Side-chain replacements in a minibinder against a thioesterase domain-containing protein

The target was a thioesterase domain-containing protein from Hyphomicrobiales.

Target sequence: MMMESALETLKAMRDGSRELPPIYDLLQISVIDATEGEVKLQLTPHDGLRSPIGLVAGGVIATILDTTLAWACSTCVPSDKVCTTVELKVNFLRPISVTDGPLVATGRTVHRGNRILVATAELSQSSADGTRLIQCAIATGTCMAVQAPS

Starting binder sequence: DRIAYLQRKLKSLAKRIANTKSQIAKQEKALAKAKKNPKAEEEAIKFLPEVIASLKRNLARLQRRYARAEKELQ

Predicted complex (target, then binder):
Amino acid sequence: MMMESALETLKAMRDGSRELPPIYDLLQISVIDATEGEVKLQLTPHDGLRSPIGLVAGGVIATILDTTLAWACSTCVPSDKVCTTVELKVNFLRPISVTDGPLVATGRTVHRGNRILVATAELSQSSADGTRLIQCAIATGTCMAVQAPS
Amino acid sequence: DRIAYLQRKLKSLAKRIANTKSQIAKQEKALAKAKKNPKAEEEAIKFLPEVIASLKRNLARLQRRYARAEKELQ
């Protein structure tokens, strides 16, 4: 029996034929598009994401960057494997408002080893007037290819 | 109980639907404005359709979930 590839899974989630993971539902993360080695996710901002100072919480930012780069790596491994993050570094560059536009995360695999993969990710927010994507955070991550759980 | 769970789910979905519709309206207004000055707004014209399409797919997903929960409550 052939296992569903990471690309097939991402496209099914994008198109609505596959349910989103509970964490994506909680944070309102969705799939914009995916190709081998490159994944785009969207986060729709809402009040549930506010930190105590009113901005999108840093843990939420780290979560979308992590899942985006891990998916990018997973598109580069066989369908019987998945990628799990073993190292994540995030640079928080600008505050993110829940009242501005949608956030777009783009992850790209930059090294494709058999067991170790490396990816970068960037997070941008559509400005309040919609004229620009403003880069708000970047990340680098190391992922390990492991056997998919049974 | 099940009725209380479904009522909370419908309330949550309604809020998400309203927020998504609001974002679609904002991004569509921005796109229409960008098209009036396409050379100056080249970046917006490239990224906004992709974002709008994603929001609309998400809206459709939320509306289907709402309809299912509403039917189950009846």

All structures and binding effects described here were predicted by computation, and none was measured.

The first variant carried R64M, in the binder's second helix, where Arg64 only grazed the target's Gly16. When this replacement was applied, predicted binding stayed about level, and the starting design remained the incumbent, the best design so far. Met64 found no steady contact, and the binder's Leu55 lost its packing against the target's Gln42. The arginine had probably contributed little.

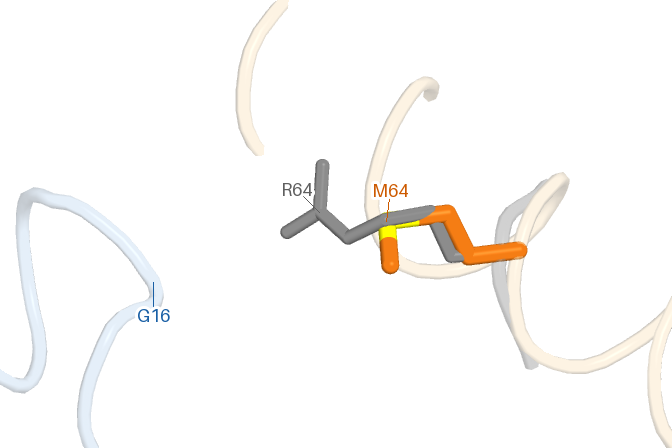
R64M beside the target's Gly16, with the old side chain in gray, the new one in orange and the target in blue. Each close-up shows one of several predicted models, with close polar atoms joined by dashes; a bond that most other predictions lack is treated as absent in the text.

The next variant combined R16S and N19H in the first helix with L48N and E50V in the second. Arg16 had formed a salt bridge with the target's Asp25 and rested against Gln28, while Glu50 had paired with the target's Lys40 and rested against Ile32. Asn19 and Leu48 had made only glancing contacts. Checked in silico, the set looked like a severe downgrade. Ser16 hydrogen-bonded to the target's Gln28 and His19 to its Pro45 backbone, Asn48 brushed its Gly130, and Val50 stayed against its Ile32. The new hydrogen bonds may have been poor compensation for the lost salt bridges, but no single replacement could be blamed.

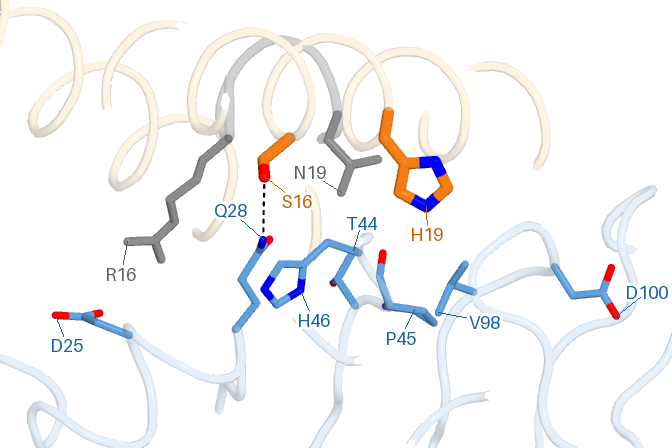
N19H and R16S, with target residues including Asp25, Gln28 and Pro45.

R57E reversed a charge in the second helix. Arg57 had hydrogen-bonded to the backbone of the target's Arg14 and Ile32, and lay against Arg14 despite their like charges. Predicted binding with R57E worsened sharply, and the binder could no longer be placed reliably. Glutamate might seem a natural partner for a nearby arginine, but it cannot donate hydrogen bonds to backbone carbonyls, and those bonds probably mattered more than the repulsion.

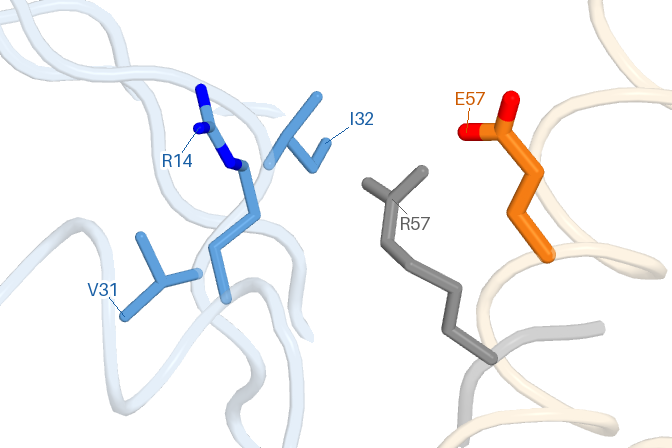
R57E, with the target's Arg14, Val31 and Ile32.

One helical turn along, R61A shortened an arginine that had hydrogen-bonded to the target's Met13 backbone and leaned on its Leu20. With alanine swapped in, the design ended up a much weaker binder in the prediction. Ala61 made no lasting contact, presumably being too short, and a new hydrogen bond between the binder's Asn19 and the target's Gln28 did not make up the loss.

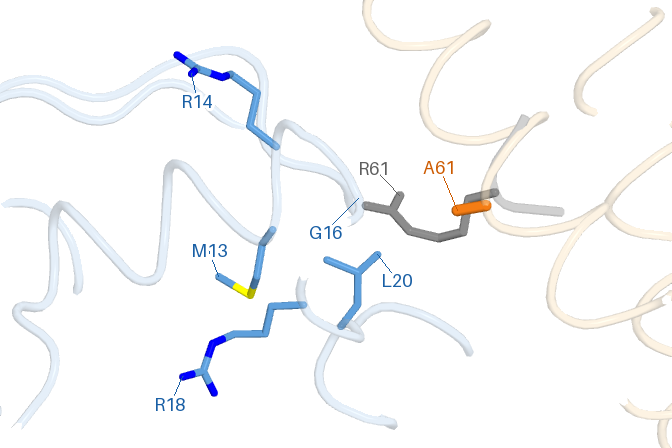
R61A, with target residues including Met13 and Leu20.

S54Q enlarged a second-helix serine that lightly touched the target's Ser30, Val31, Ile32 and Gln42. With this replacement, the binder was expected to bind far less tightly. No dependable arrangement of the complex emerged. The serine probably sat too close to the target's strands to leave room for glutamine.

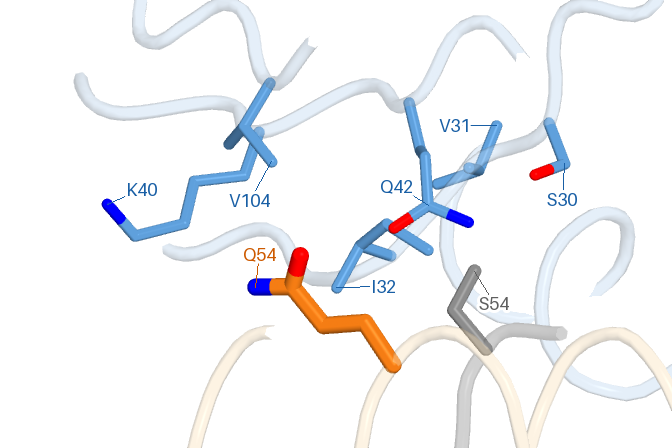
S54Q, with target residues including Ser30, Ile32 and Gln42.

R64Y put an aromatic ring in place of the arginine that skimmed the target's Gly16. Computed affinity registered as essentially unchanged, so the incumbent stayed. Like methionine, tyrosine found no steady partner, and the binder's Leu55 again left the target's Gln42. Position 64 appeared to lie outside the working interface.

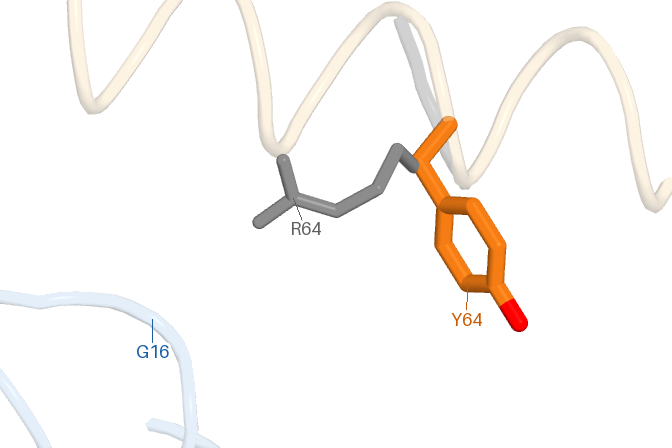
R64Y, with the target's Gly16.

Q23M, F47L, R61Y and R64L came together. Gln23 had brushed the target's Thr44 and its loop from Asp100 to Pro102, and Phe47 had packed against the target's Ser126, Thr131, Arg132 and Leu133. Arg61 had engaged the target's Met13 and Leu20, with Arg64 at the margin. When these replacements were applied, predicted binding fell steeply, leaving no trustworthy model of the contacts. Losing Arg61 was a plausible cause, given the alanine result, although the other changes may have contributed.

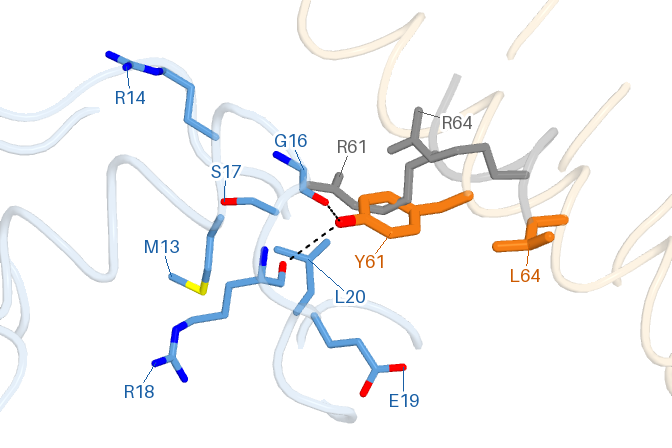
R61Y and R64L, with target residues including Met13, Gly16 and Leu20.

Q23Y alone replaced the first-helix glutamine that lay loosely beside the target's Thr44, Asp100, Gly101 and Pro102. Examined in silico, it looked like an upgrade, and the variant became the incumbent. Tyr23 packed against the target's Thr44, Pro45, Gly101 and Pro102 and hydrogen-bonded to the backbone of Val98 and Asp100. Tyrosine likely suited these loops because its ring could cover proline and glycine surfaces while its hydroxyl reached exposed backbone.

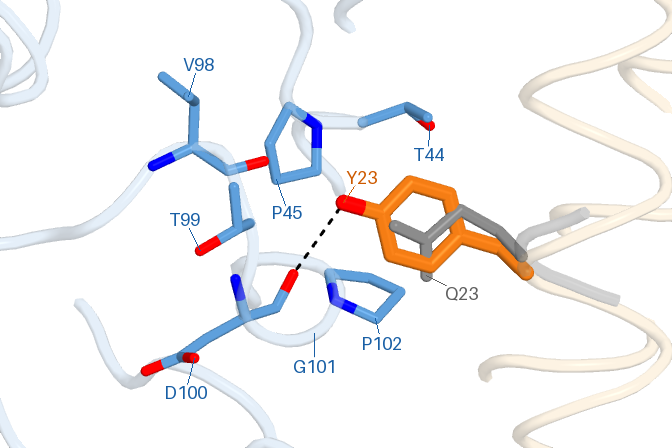
Q23Y, with target residues including Thr44, Pro45, Val98, Asp100 and Pro102.

On this background, A44L enlarged a second-helix alanine that rested on the target's Thr131. Modelled binding with A44L worsened, and the variant was set aside. Leu44 still touched Thr131, but the binder's Phe47 exchanged the target's Thr131 and Arg132 for Val104, and the binder's Glu43 met the target's Leu133. In this setting, the added bulk may have pushed neighbouring side chains into a poorer fit.

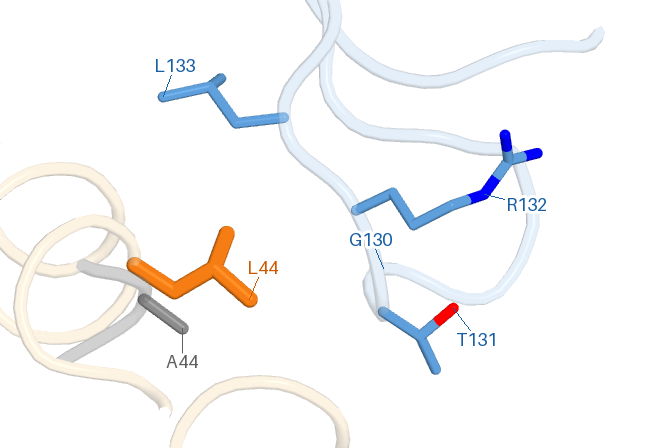
A44L, with the target's Gly130, Thr131, Arg132 and Leu133.

Another variant joined R16Q, Q27A, F47Y and L55F. On the target, Asp25 and Gln28 had been the partners of Arg16, Pro102 and Ser126 those of Gln27, Thr131 through Leu133 those of Phe47, and Gln42 that of Leu55. Swapping in all four left a far weaker predicted binder, whose position on the target was uncertain. Disturbing several contact patches at once probably cost too much, though the individual effects could not be separated.

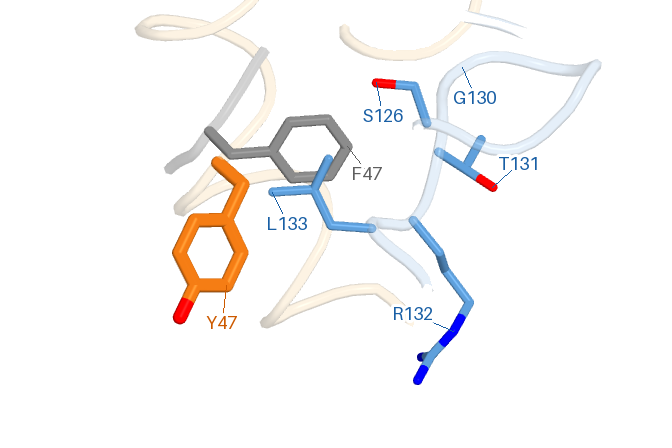
F47Y, with target residues including Thr131, Arg132 and Leu133.

I52V trimmed a second-helix isoleucine that had no persistent contact with the target. With I52V, the binder was expected to bind about as tightly as the incumbent, which was retained. Val52 also stayed clear of the target, so the missing methyl group probably mattered little.

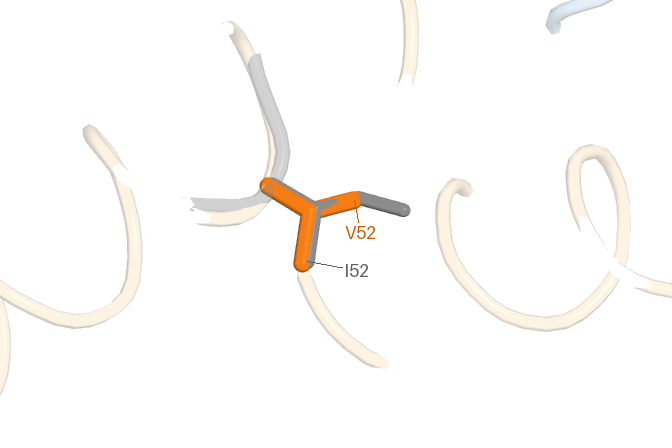
I52V, with no target residue near enough to be drawn.

N58D introduced a negative charge at another second-helix position that lacked a steady target partner. Computed affinity registered a rise, and the new incumbent carried both Q23Y and N58D. Asp58 only lightly touched the target's Gln28, Ser30, Gln42 and Thr44. Elsewhere, the binder's Arg16 and Thr20 gained hydrogen bonds to the target's Gln28. Arg16 also met the target's His46 and gave up its salt bridge with Asp25, while the binder's Leu55 left the target's Gln42. The benefit may have come from this rearranged polar network, since the aspartate's own contacts did not explain it.

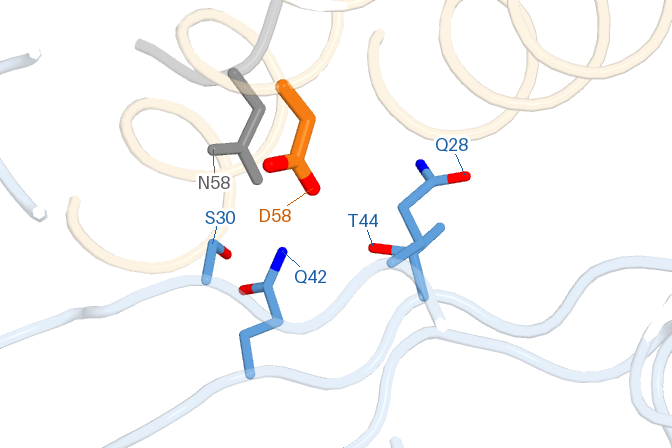
N58D, with the target's Gln28, Ser30, Gln42 and Thr44.

S54L replaced the serine that, in this incumbent, hydrogen-bonded to the target's Ser30 and Gln42. When it was applied, predicted binding dropped greatly, and no reliable bound structure was obtained. Polar glutamine and nonpolar leucine had now both fared badly here, which suggested that size was the shared problem.

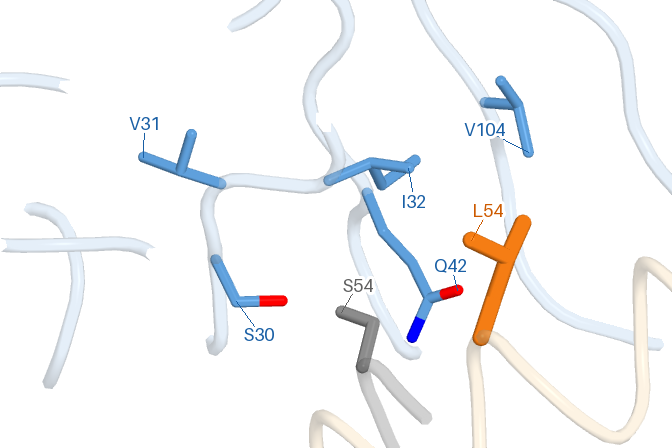
S54L, with target residues including Ser30, Ile32 and Gln42.

Y23L, A30K, A44L and E50D were then combined. Tyr23 had lain against the target's loops around Pro45 and Pro102, Ala30 against its Gly130, and Ala44 against its Thr131. Glu50 had touched the target's Ile32 and paired with Lys40, close to the like-charged Asp33. Checked in silico, the combination looked like an upgrade, and all four replacements passed into the incumbent alongside N58D.

The binder shifted on the target. Leu23 merely grazed the target's Thr44, and Asp50 kept only the Ile32 contact. Lys30, however, hydrogen-bonded to the target's Ser126, and Leu44 nestled against its Ser126, Gly130, Thr131 and Arg132. The binder's Glu41 formed a backbone-to-backbone hydrogen bond with the target's Thr131 and touched Arg132, while the binder's Arg16 traded its recently gained contacts for the Asp25 salt bridge. The shift may have accommodated a leucine at position 44 that had been unfavorable alone, but the gain could be credited only to the whole set.

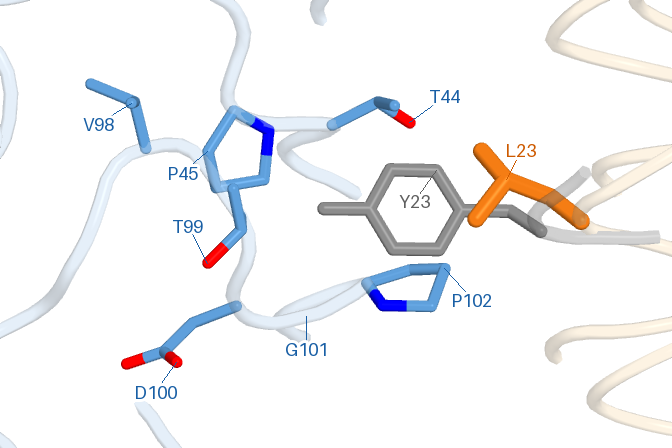
Y23L, with target residues including Thr44, Pro45, Asp100 and Pro102.

The following variant carried D1S, A32S, F47H and S54T. The binder's Asp1 and Ala32 had no stable target contacts. Phe47 now lay against the target's Val104, Ser124, Gln125 and Leu133, and Ser54 still bonded to its Ser30 and Gln42. Predicted binding with these replacements held roughly steady, and they were not carried forward. His47 retained the Val104 and Leu133 contacts, Thr54 packed against the target's Ile32 and Gln42, and the binder's Leu55 and Asp58 lost their hold on Gln42. A flat ring at position 47 and a small residue at 54 perhaps preserved enough of the fit.

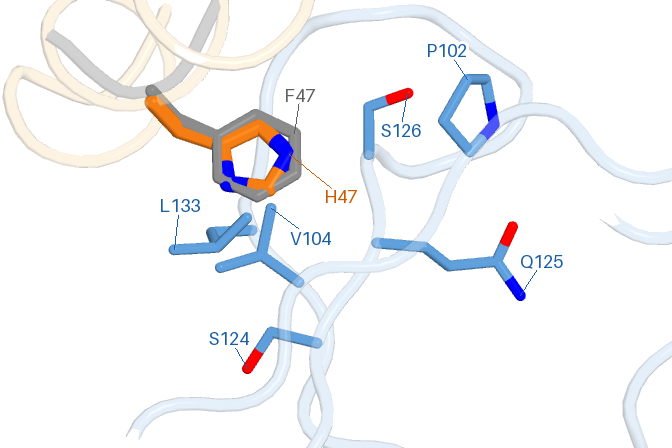
F47H, with target residues including Val104, Ser124, Gln125 and Leu133.

S54T was also tested alone, adding a methyl group to the serine bonded to the target's Ser30 and Gln42. With threonine swapped in, the design was predicted to bind much like the incumbent, which stayed. Thr54 again lay against the target's Ile32 and Gln42, the binder's Leu55 and Asp58 again lost Gln42, and its Arg61 gained a hydrogen bond to the target's Arg18 backbone. New packing apparently offset the lost bonds, suggesting that compactness mattered more here than serine's particular interactions.

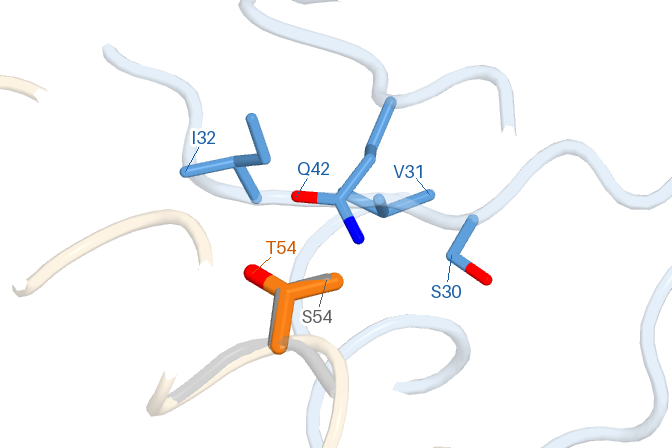
S54T, with the target's Ser30, Val31, Ile32 and Gln42.

The best design overall differed from the start by Q23L, A30K, A44L, E50D and N58D. It was predicted to bind far better than the starting design, and its interface was modelled with confidence.

Final binder sequence: DRIAYLQRKLKSLAKRIANTKSLIAKQEKKLAKAKKNPKAEEELIKFLPDVIASLKRDLARLQRRYARAEKELQ

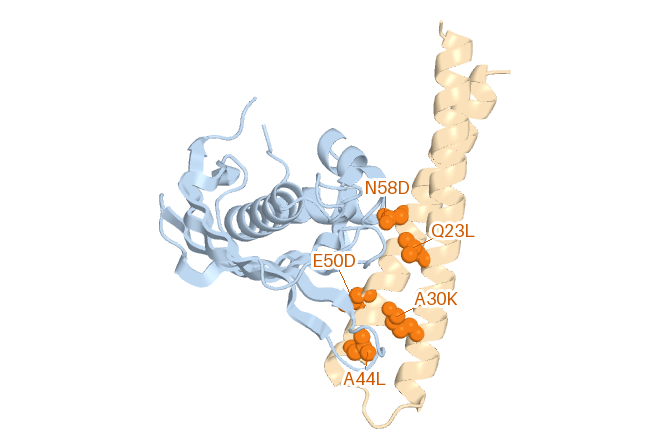
The final complex, with the target in pale blue, the binder in pale orange and the side chains that differ from the start as orange spheres.

Against this target, the predictions favored arginines at binder positions 57 and 61, long hydrogen-bond donors able to reach the target's backbone at Met13, Arg14 and Ile32. Facing the target's Ser30 and Gln42, they favored serine or threonine at 54 and aspartate at 58, which hydrogen-bonded to both in the final model. That model also placed the binder's Phe47 against the target's Val104 and Leu133, its Gln27, Val51 and Leu55 around the target's Pro102, and its Arg16 and Arg65 in salt bridges with the target's Asp25, although none of these was tested alone.

Other preferences depended on context. Tyrosine at 23 improved predicted binding by itself, whereas Leu23, Lys30, Leu44 and Asp50 were supported only as a group. Positions 52 and 64 offered little. The changes to avoid, by these predictions, were reversing the charge at 57, truncating 61, placing a side chain as large as glutamine or leucine at 54, and introducing leucine at 44 on its own.